Side-chain replacements in a minibinder against an AMP-binding enzyme C-terminal domain

A surface rich in carboxylates and exposed backbone is awkward to bind, because water already satisfies these groups and a binder must compensate for any water it displaces. The site considered here, on an AMP-binding enzyme C-terminal domain-containing protein from an Actinomycetes bacterium, posed that problem. It was made largely of loops, with acidic side chains interspersed among a few nonpolar patches. All structures and effects on binding described here came from computational prediction, and none was measured.

Target sequence: MVRCSSGPSPNVIPKEVEEVLDALDGVLESAVVGRPDADFGEVVVAVVVGEPGVTVDPEVLRLKARERLAGFKVPKQVLIVDELPRNALGKVEKARIRGDLAGLDADPNGLARMA

Starting sequence of the 88-residue binder: GLERAYRRIRRQFARDARRAAAIENRLERLKAYFQAVVKFRRELVGLQERAVEAGDPELAEQFRVAAFQKLQLEFFVKRKIDRVEAAQ

Modelled complex:
Amino acid sequence: MVRCSSGPSPNVIPKEVEEVLDALDGVLESAVVGRPDADFGEVVVAVVVGEPGVTVDPEVLRLKARERLAGFKVPKQVLIVDELPRNALGKVEKARIRGDLAGLDADPNGLARMA
Amino acid sequence: GLERAYRRIRRQFARDARRAAAIENRLERLKAYFQAVVKFRRELVGLQERAVEAGDPELAEQFRVAAFQKLQLEFFVKRKIDRVEAAQ
């Protein structure tokens, strides 16, 4: 019996990462997206909505995520936002998130605000 | 108009959310925020009904969608409340 993957490249399932992030203290919800990368095709980015009244440190979140995820699954970037964009069906609009991330390339030290 | 009414309830939600955010106890804070989201969703349903009555089905659909999106936020807040309660 053969254990198969769909290919030789690493697979990061956004939902797996989102479930870990959503369980962390201070996180209300998250969206995990790929961002284009010339070397790897995509890199993992997490966009996180913090609980009301809580200041969330992206590096603390990455540290906590590393306790529960294999290293390649840990987002390379975590951004804190006020809300996630959603389409008419109530689903997170990840294409819009990717577009907003492209607009933030000129501010590598800034945190994204989605509203 | 209905657009002005929408801006009013959006501003009220922002005030309610800020008030919830100032609550020190985490579980009470989350519960107050949940109530603010529920209130806003219900007000959006009310605007949907008014748009139907005004014969503007396109605007009514926009309010229906907005209300549904807040229902999703409501779910995530409730899920967090349940997790916090289970940990205590």

In the starting model, A21 on the binder's first helix and R29, L30 and Y33 on its second gathered around the target's P52, while binder R26 paired with target D25 and E51. The third helix ran from the target's R86 to G90 loop, across strand residues L28 and E29, to the region around D22. Each candidate was made from the best design so far, the incumbent, and compared with it.

The first candidate combined R to H at position 26, F to D at position 68 and K to M at position 70, and predicted binding was greatly reduced. On the second helix, H26 kept a hydrogen bond to target E51 but lost arginine's salt bridges to D25 and E51. On the third, D68 gave up phenylalanine's packing against target L89 and G90, and M70 made no lasting contact where lysine had only grazed target E83. The binder shifted, losing contacts with target P52 and L28 while gaining others at E51 and D22. No single replacement could be blamed.

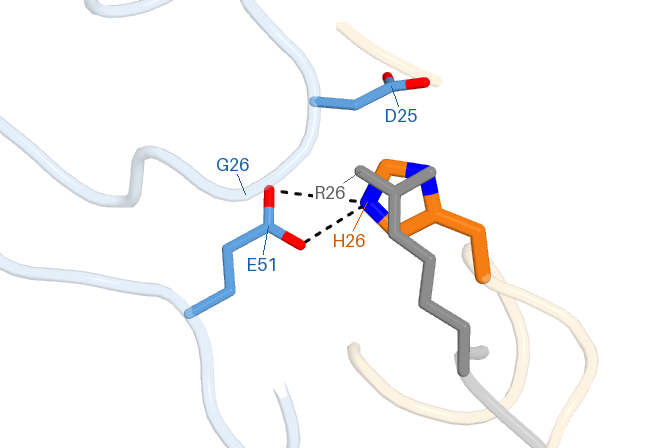
Binder R to H at position 26 near target D25, G26 and E51, with the old side chain in gray, the new one in orange and target residues in blue. These views use one predicted model apiece and draw its polar contacts as dashes; some don't hold up in repeat predictions, and the text doesn't count them.

The next candidate carried R to L at position 29, Q to N at position 69 and R to K at position 83, and it came out far behind in the prediction. The original binder residues had hydrogen-bonded to the target's backbone at P52, R86 and D22, respectively. Leucine has no side-chain donor, and asparagine and lysine are shorter than the residues they replaced, so several attachments may have weakened together. The model could not place this binder reliably, leaving that explanation untested.

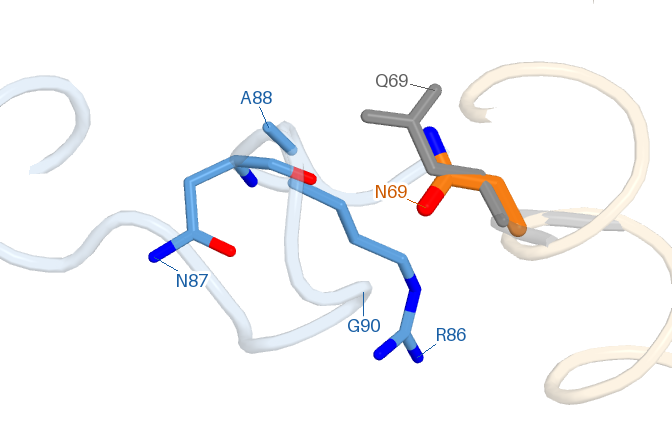
Binder Q to N at position 69, laid onto the earlier design's pose, with target R86, N87, A88 and G90.

Q to K at position 69, on the third helix, outperformed the starting design in silico. Lysine preserved glutamine's hydrogen bond to the backbone of target R86 and added packing against that residue. Its longer chain plausibly offered more surface, and its positive charge may have suited a site that was acidic overall, despite the neighboring arginine. This candidate became the incumbent.

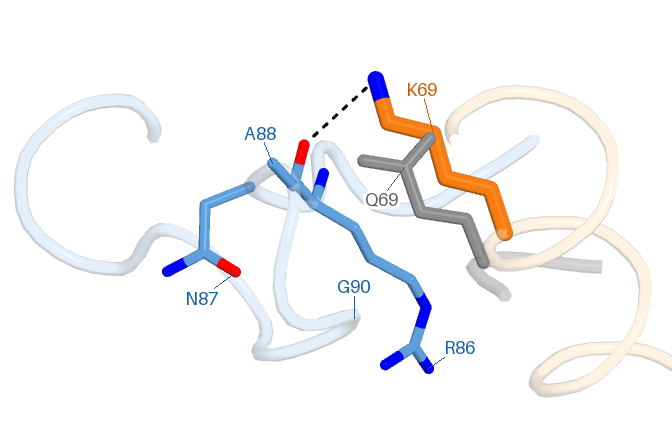
Binder Q to K at position 69, with target R86, N87, A88 and G90.

With Q to A at position 72, predicted binding was essentially unchanged. Glutamine, one helical turn from binder K69, had rested against target R86 and G90, whereas alanine touched only R86. The amide had formed no hydrogen bond with the target, which may explain why it was dispensable. The incumbent kept Q72.

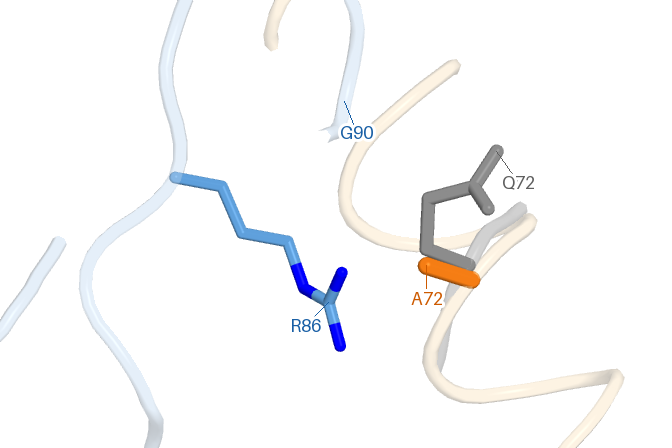
Binder Q to A at position 72, with target R86 and G90.

K to E at position 69 was expected to hurt binding severely. Glutamate still lay against target R86, but the backbone hydrogen bond disappeared, as a carboxylate cannot donate to a carbonyl. It formed no salt bridge with that arginine, and a new one between binder K80 and target E51 did not compensate. The lost donor and the reversed charge were both plausible causes, and K69 stayed.

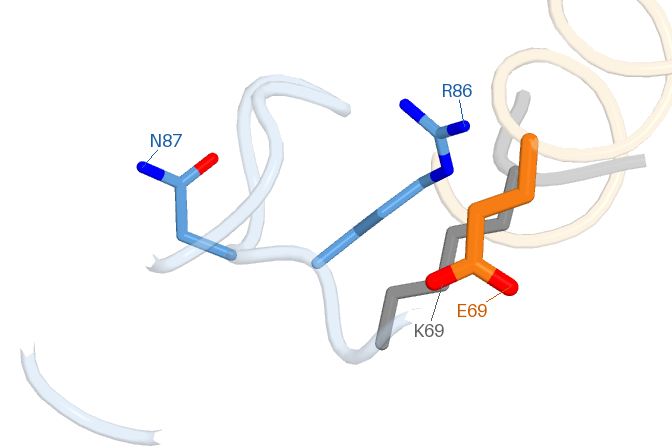
Binder K to E at position 69, with target R86 and N87.

F to N at position 68 came out level with the incumbent in the prediction. The aromatic ring had covered target L89 and G90, while asparagine instead hydrogen-bonded to the backbone of L89. This exposed loop apparently accepted either nonpolar cover or a polar partner for its main chain. The replacement was not adopted in this round.

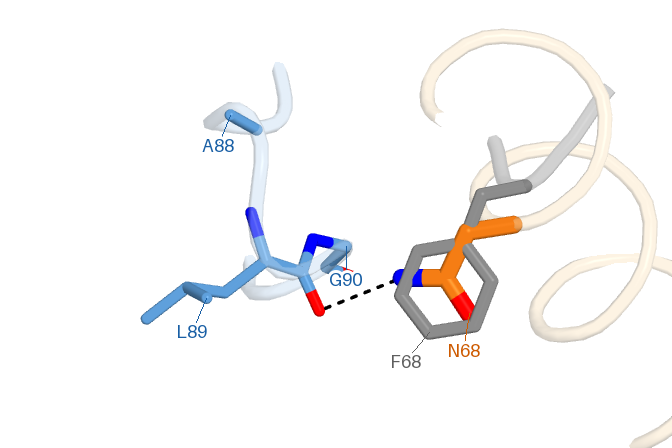
Binder F to N at position 68, with target A88, L89 and G90.

F to N at position 76, further along the third helix, underperformed in silico. Packing against target E29 gave way to a hydrogen bond with it. Elsewhere, binder K80 gained a salt bridge to target E51, and binder R79 lost one to target D22. A hydrogen bond to a well-hydrated carboxylate often yields little, and here it probably failed to repay the lost nonpolar contact. The incumbent stood.

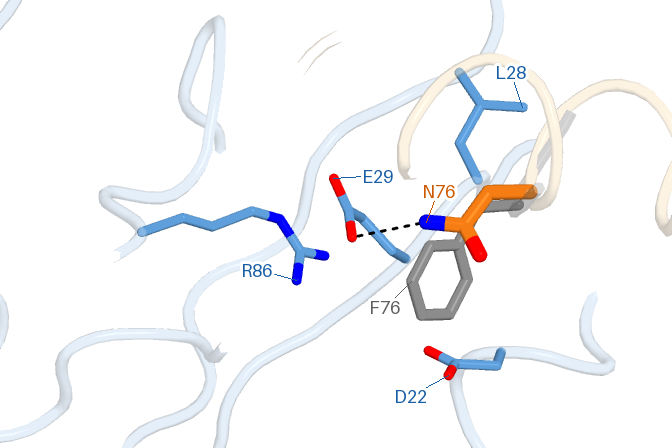
Binder F to N at position 76, with target D22, L28, E29 and R86.

Another candidate brought together R to K at position 29, Q to Y at position 72 and K to T at position 80, and it fell far behind in the prediction. No dependable pose emerged. In the incumbent, R29 had engaged target P52 and Q72 had lain against target R86 and G90. Binder K80 had hydrogen-bonded to the backbone of target D22, L24 and V27 while packing on L28 and E51. Threonine lacks the reach and charge for that role, but its effect could not be separated from those of its companions.

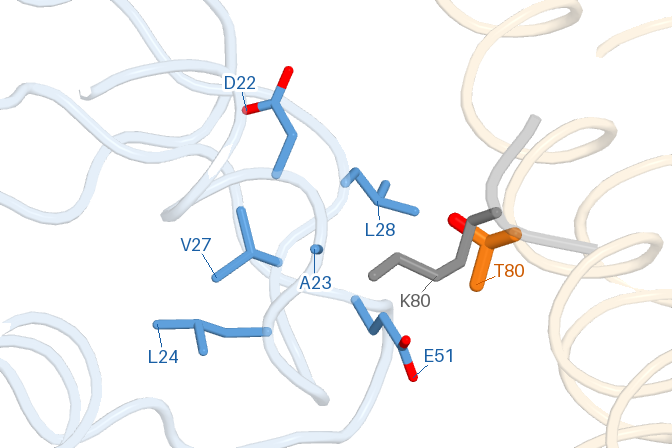
Binder K to T at position 80, with target D22, A23, L24, V27, L28 and E51.

K to N at position 80, made alone, reduced predicted binding. Asparagine retained the backbone hydrogen bond to target V27 and the packing on L28, and it hydrogen-bonded to E51, but it no longer engaged the backbone of D22 or L24. Binder R79 picked up contacts with target D22 and L28, while binder R26 and L30 lost packing on target D25 and P52. A short neutral amide seemed a poor substitute for an ammonium group that could sit among several carbonyls at once. K80 was retained.

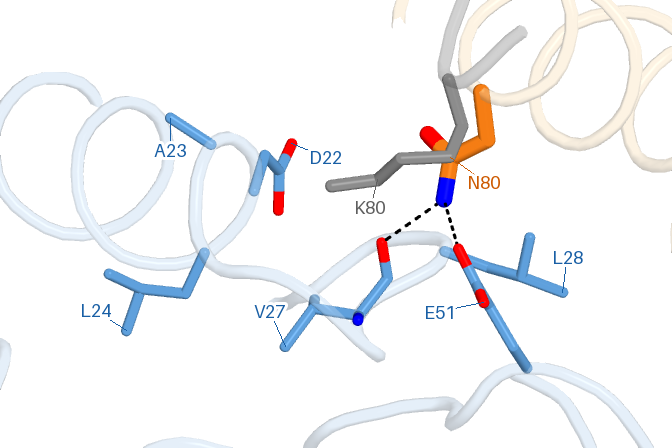
Binder K to N at position 80, with target D22, A23, L24, V27, L28 and E51.

R to D at position 64, on the third helix, was expected to hurt. Arginine had only brushed target A88, and aspartate made no persistent contact, so the contacts did not explain the result. Longer-range repulsion from the acidic target or an effect on the helix itself was possible. The incumbent was unchanged.

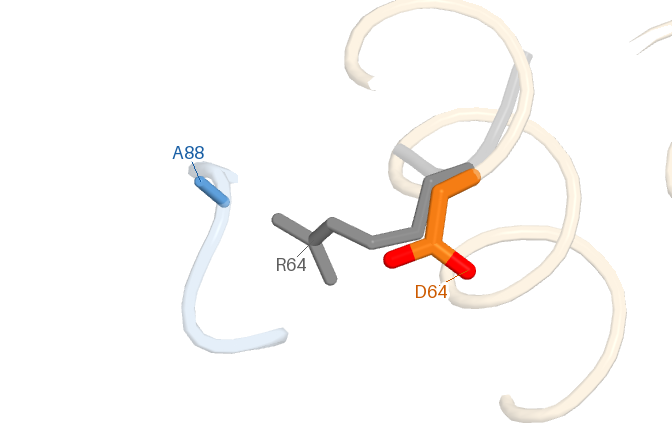
Binder R to D at position 64, with target A88.

With K to E at position 80, predicted binding dropped sharply, and the model found no trustworthy arrangement of the two proteins. In lysine's place, a carboxylate would face the backbone oxygens of target D22, L24 and V27, close to acidic E51, and would probably be repelled. Along with the milder loss for asparagine, this suggested a site that called for a positively charged donor. Lysine again remained.

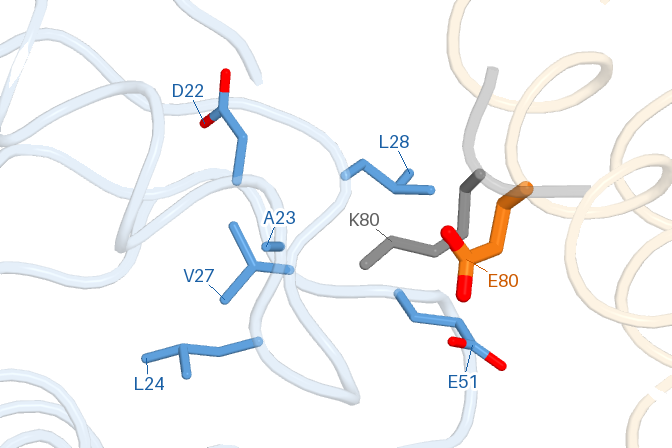
Binder K to E at position 80, with target D22, A23, L24, V27, L28 and E51.

F to V at position 76 improved predicted binding. Where phenylalanine had packed against target E29 alone, valine packed against both L28 and E29. Binder K80 gained its salt bridge to target E51 and binder R79 lost its own to target D22, but the same exchange had accompanied the unfavorable asparagine at this position. The likelier explanation was therefore a compact, branched, nonpolar side chain fitting the strand more closely. The new incumbent carried K69 and V76.

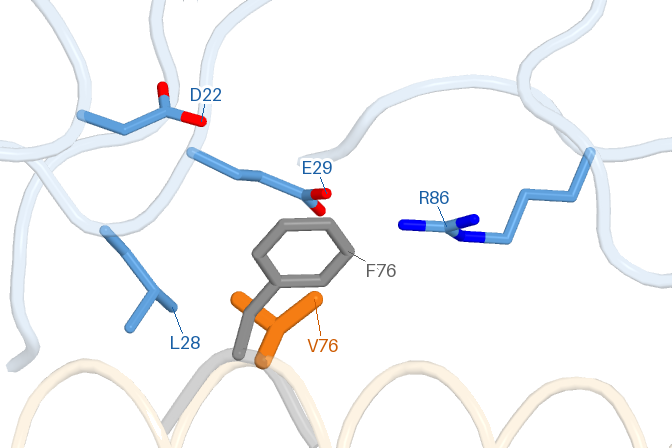
Binder F to V at position 76, with target D22, L28, E29 and R86.

A candidate combining V to A at position 65, F to N at position 68 and Q to A at position 72 came out ahead in the prediction. All three positions faced the target's R86 to G90 loop. Binder A65 kept valine's contact with A88, and A72 kept glutamine's with R86 and G90. Binder N68 gave up the ring's contact with G90 but still packed on L89, and it hydrogen-bonded to the backbone of A88. Smaller side chains may have let the helix settle against the loop. However, N68 and A72 had each been neutral on an earlier incumbent and A65 was never tested alone, so the credit belonged to the set. All three were carried forward.

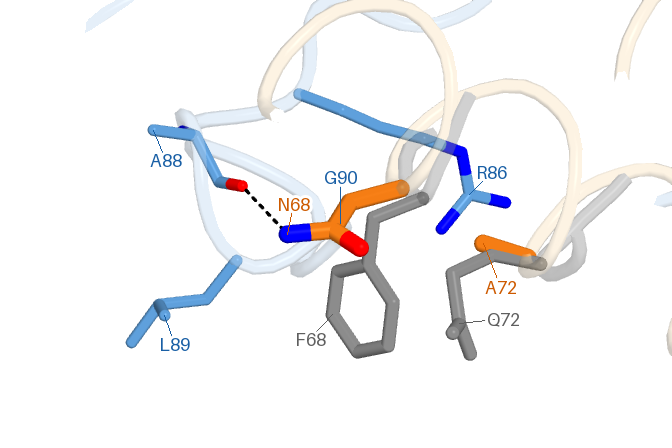
Binder F to N at position 68 and Q to A at position 72, with target R86, A88, L89 and G90.

R to I at position 26 left predicted binding about where it was. Isoleucine surrendered the salt bridges to target D25 and E51 and made only glancing contact with E51, which binder L30 also stopped touching. Those ion pairs apparently contributed little, perhaps because water competed for them. This also cautioned against blaming their loss for the first candidate's result. The incumbent kept arginine.

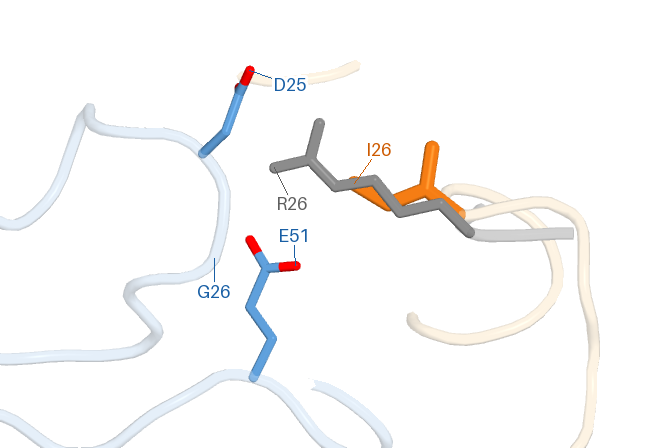
Binder R to I at position 26, with target D25, G26 and E51.

R to K at position 26 performed on a par with the incumbent in silico. Lysine maintained the salt bridges to target D25 and E51, though not the packing on D25. Since keeping and removing the charge gave similar results, the position appeared tolerant, and R26 stayed.

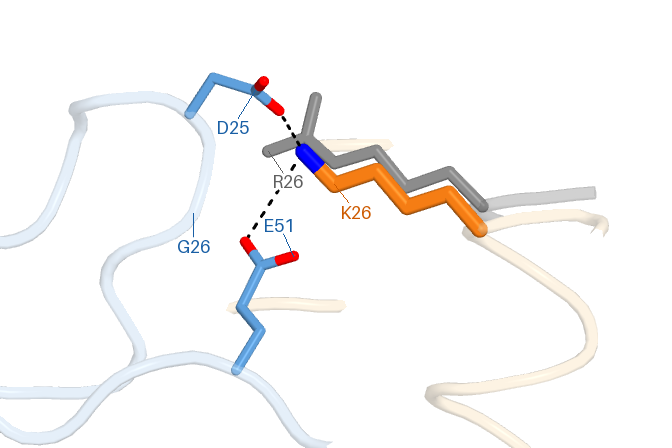
Binder R to K at position 26, with target D25, G26 and E51.

L to M at position 30, on the second helix, was expected neither to help nor to hurt. Methionine lay against target E51 and P52 as leucine had, although binder K80 lost its packing on E51. Either nonpolar chain seemed adequate for this patch, and leucine was kept.

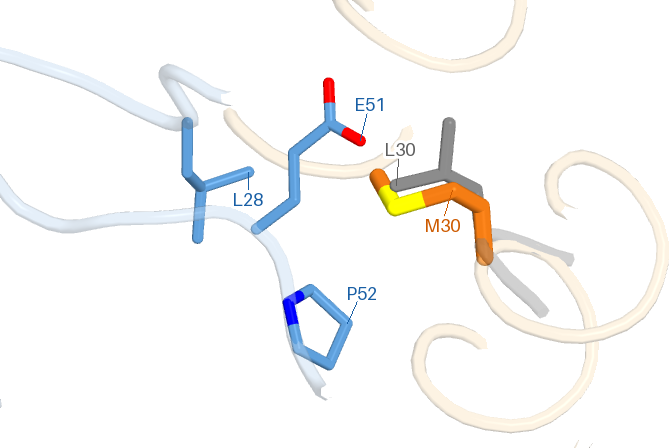
Binder L to M at position 30, with target L28, E51 and P52.

A to Y at position 72 underperformed in silico. Tyrosine touched the same target residues as alanine, R86 and G90, so the contacts alone gave no reason. Because glutamine had been tolerated here, the loop may have had room for a flexible chain but not for a rigid ring. Alanine remained.

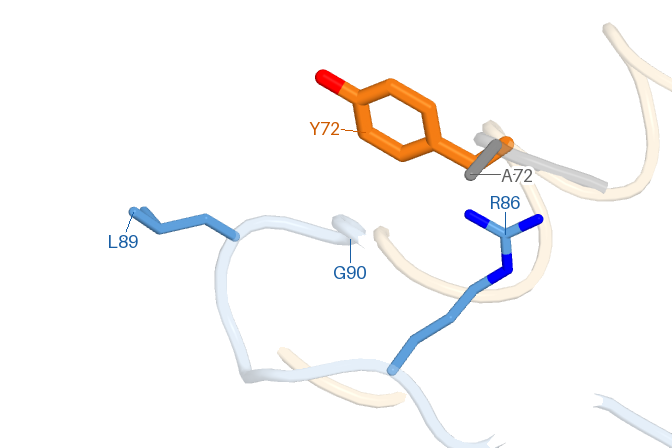
Binder A to Y at position 72, with target R86, L89 and G90.

The best design overall carried A65, N68, K69, A72 and V76, all replacements on the third helix. It came out far ahead of the starting design in the prediction, with a confidently modelled interface. In that model, binder K69 still packed on target R86 but no longer showed the backbone hydrogen bond, and binder R79 and R83 formed salt bridges with target E19.

Final sequence: GLERAYRRIRRQFARDARRAAAIENRLERLKAYFQAVVKFRRELVGLQERAVEAGDPELAEQFRAAANKKLALEFVVKRKIDRVEAAQ

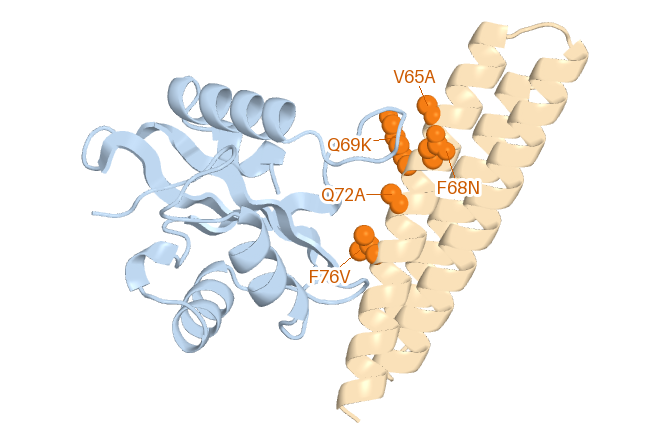
The whole final complex, with the target in pale blue, the binder in pale orange and the side chains that differ from the start as orange spheres.

Against this target, the predictions favored lysine at binder position 80, reaching the backbone of target D22, L24 and V27, and lysine at position 69 beside target R86. They favored a compact nonpolar residue at position 76 over target L28 and E29, and the small set A65, N68 and A72 along the target's R86 to G90 loop. Binder A21, R29, L30 and Y33 enclosed target P52, and binder V77, R79 and R83 completed the interface, though of these only position 30 was varied alone, accepting methionine as well as leucine. Position 26 tolerated arginine, lysine or isoleucine. The predictions argued against acidic residues at positions 64, 69 and 80, asparagine at 76 or 80, and a bulky ring at 72.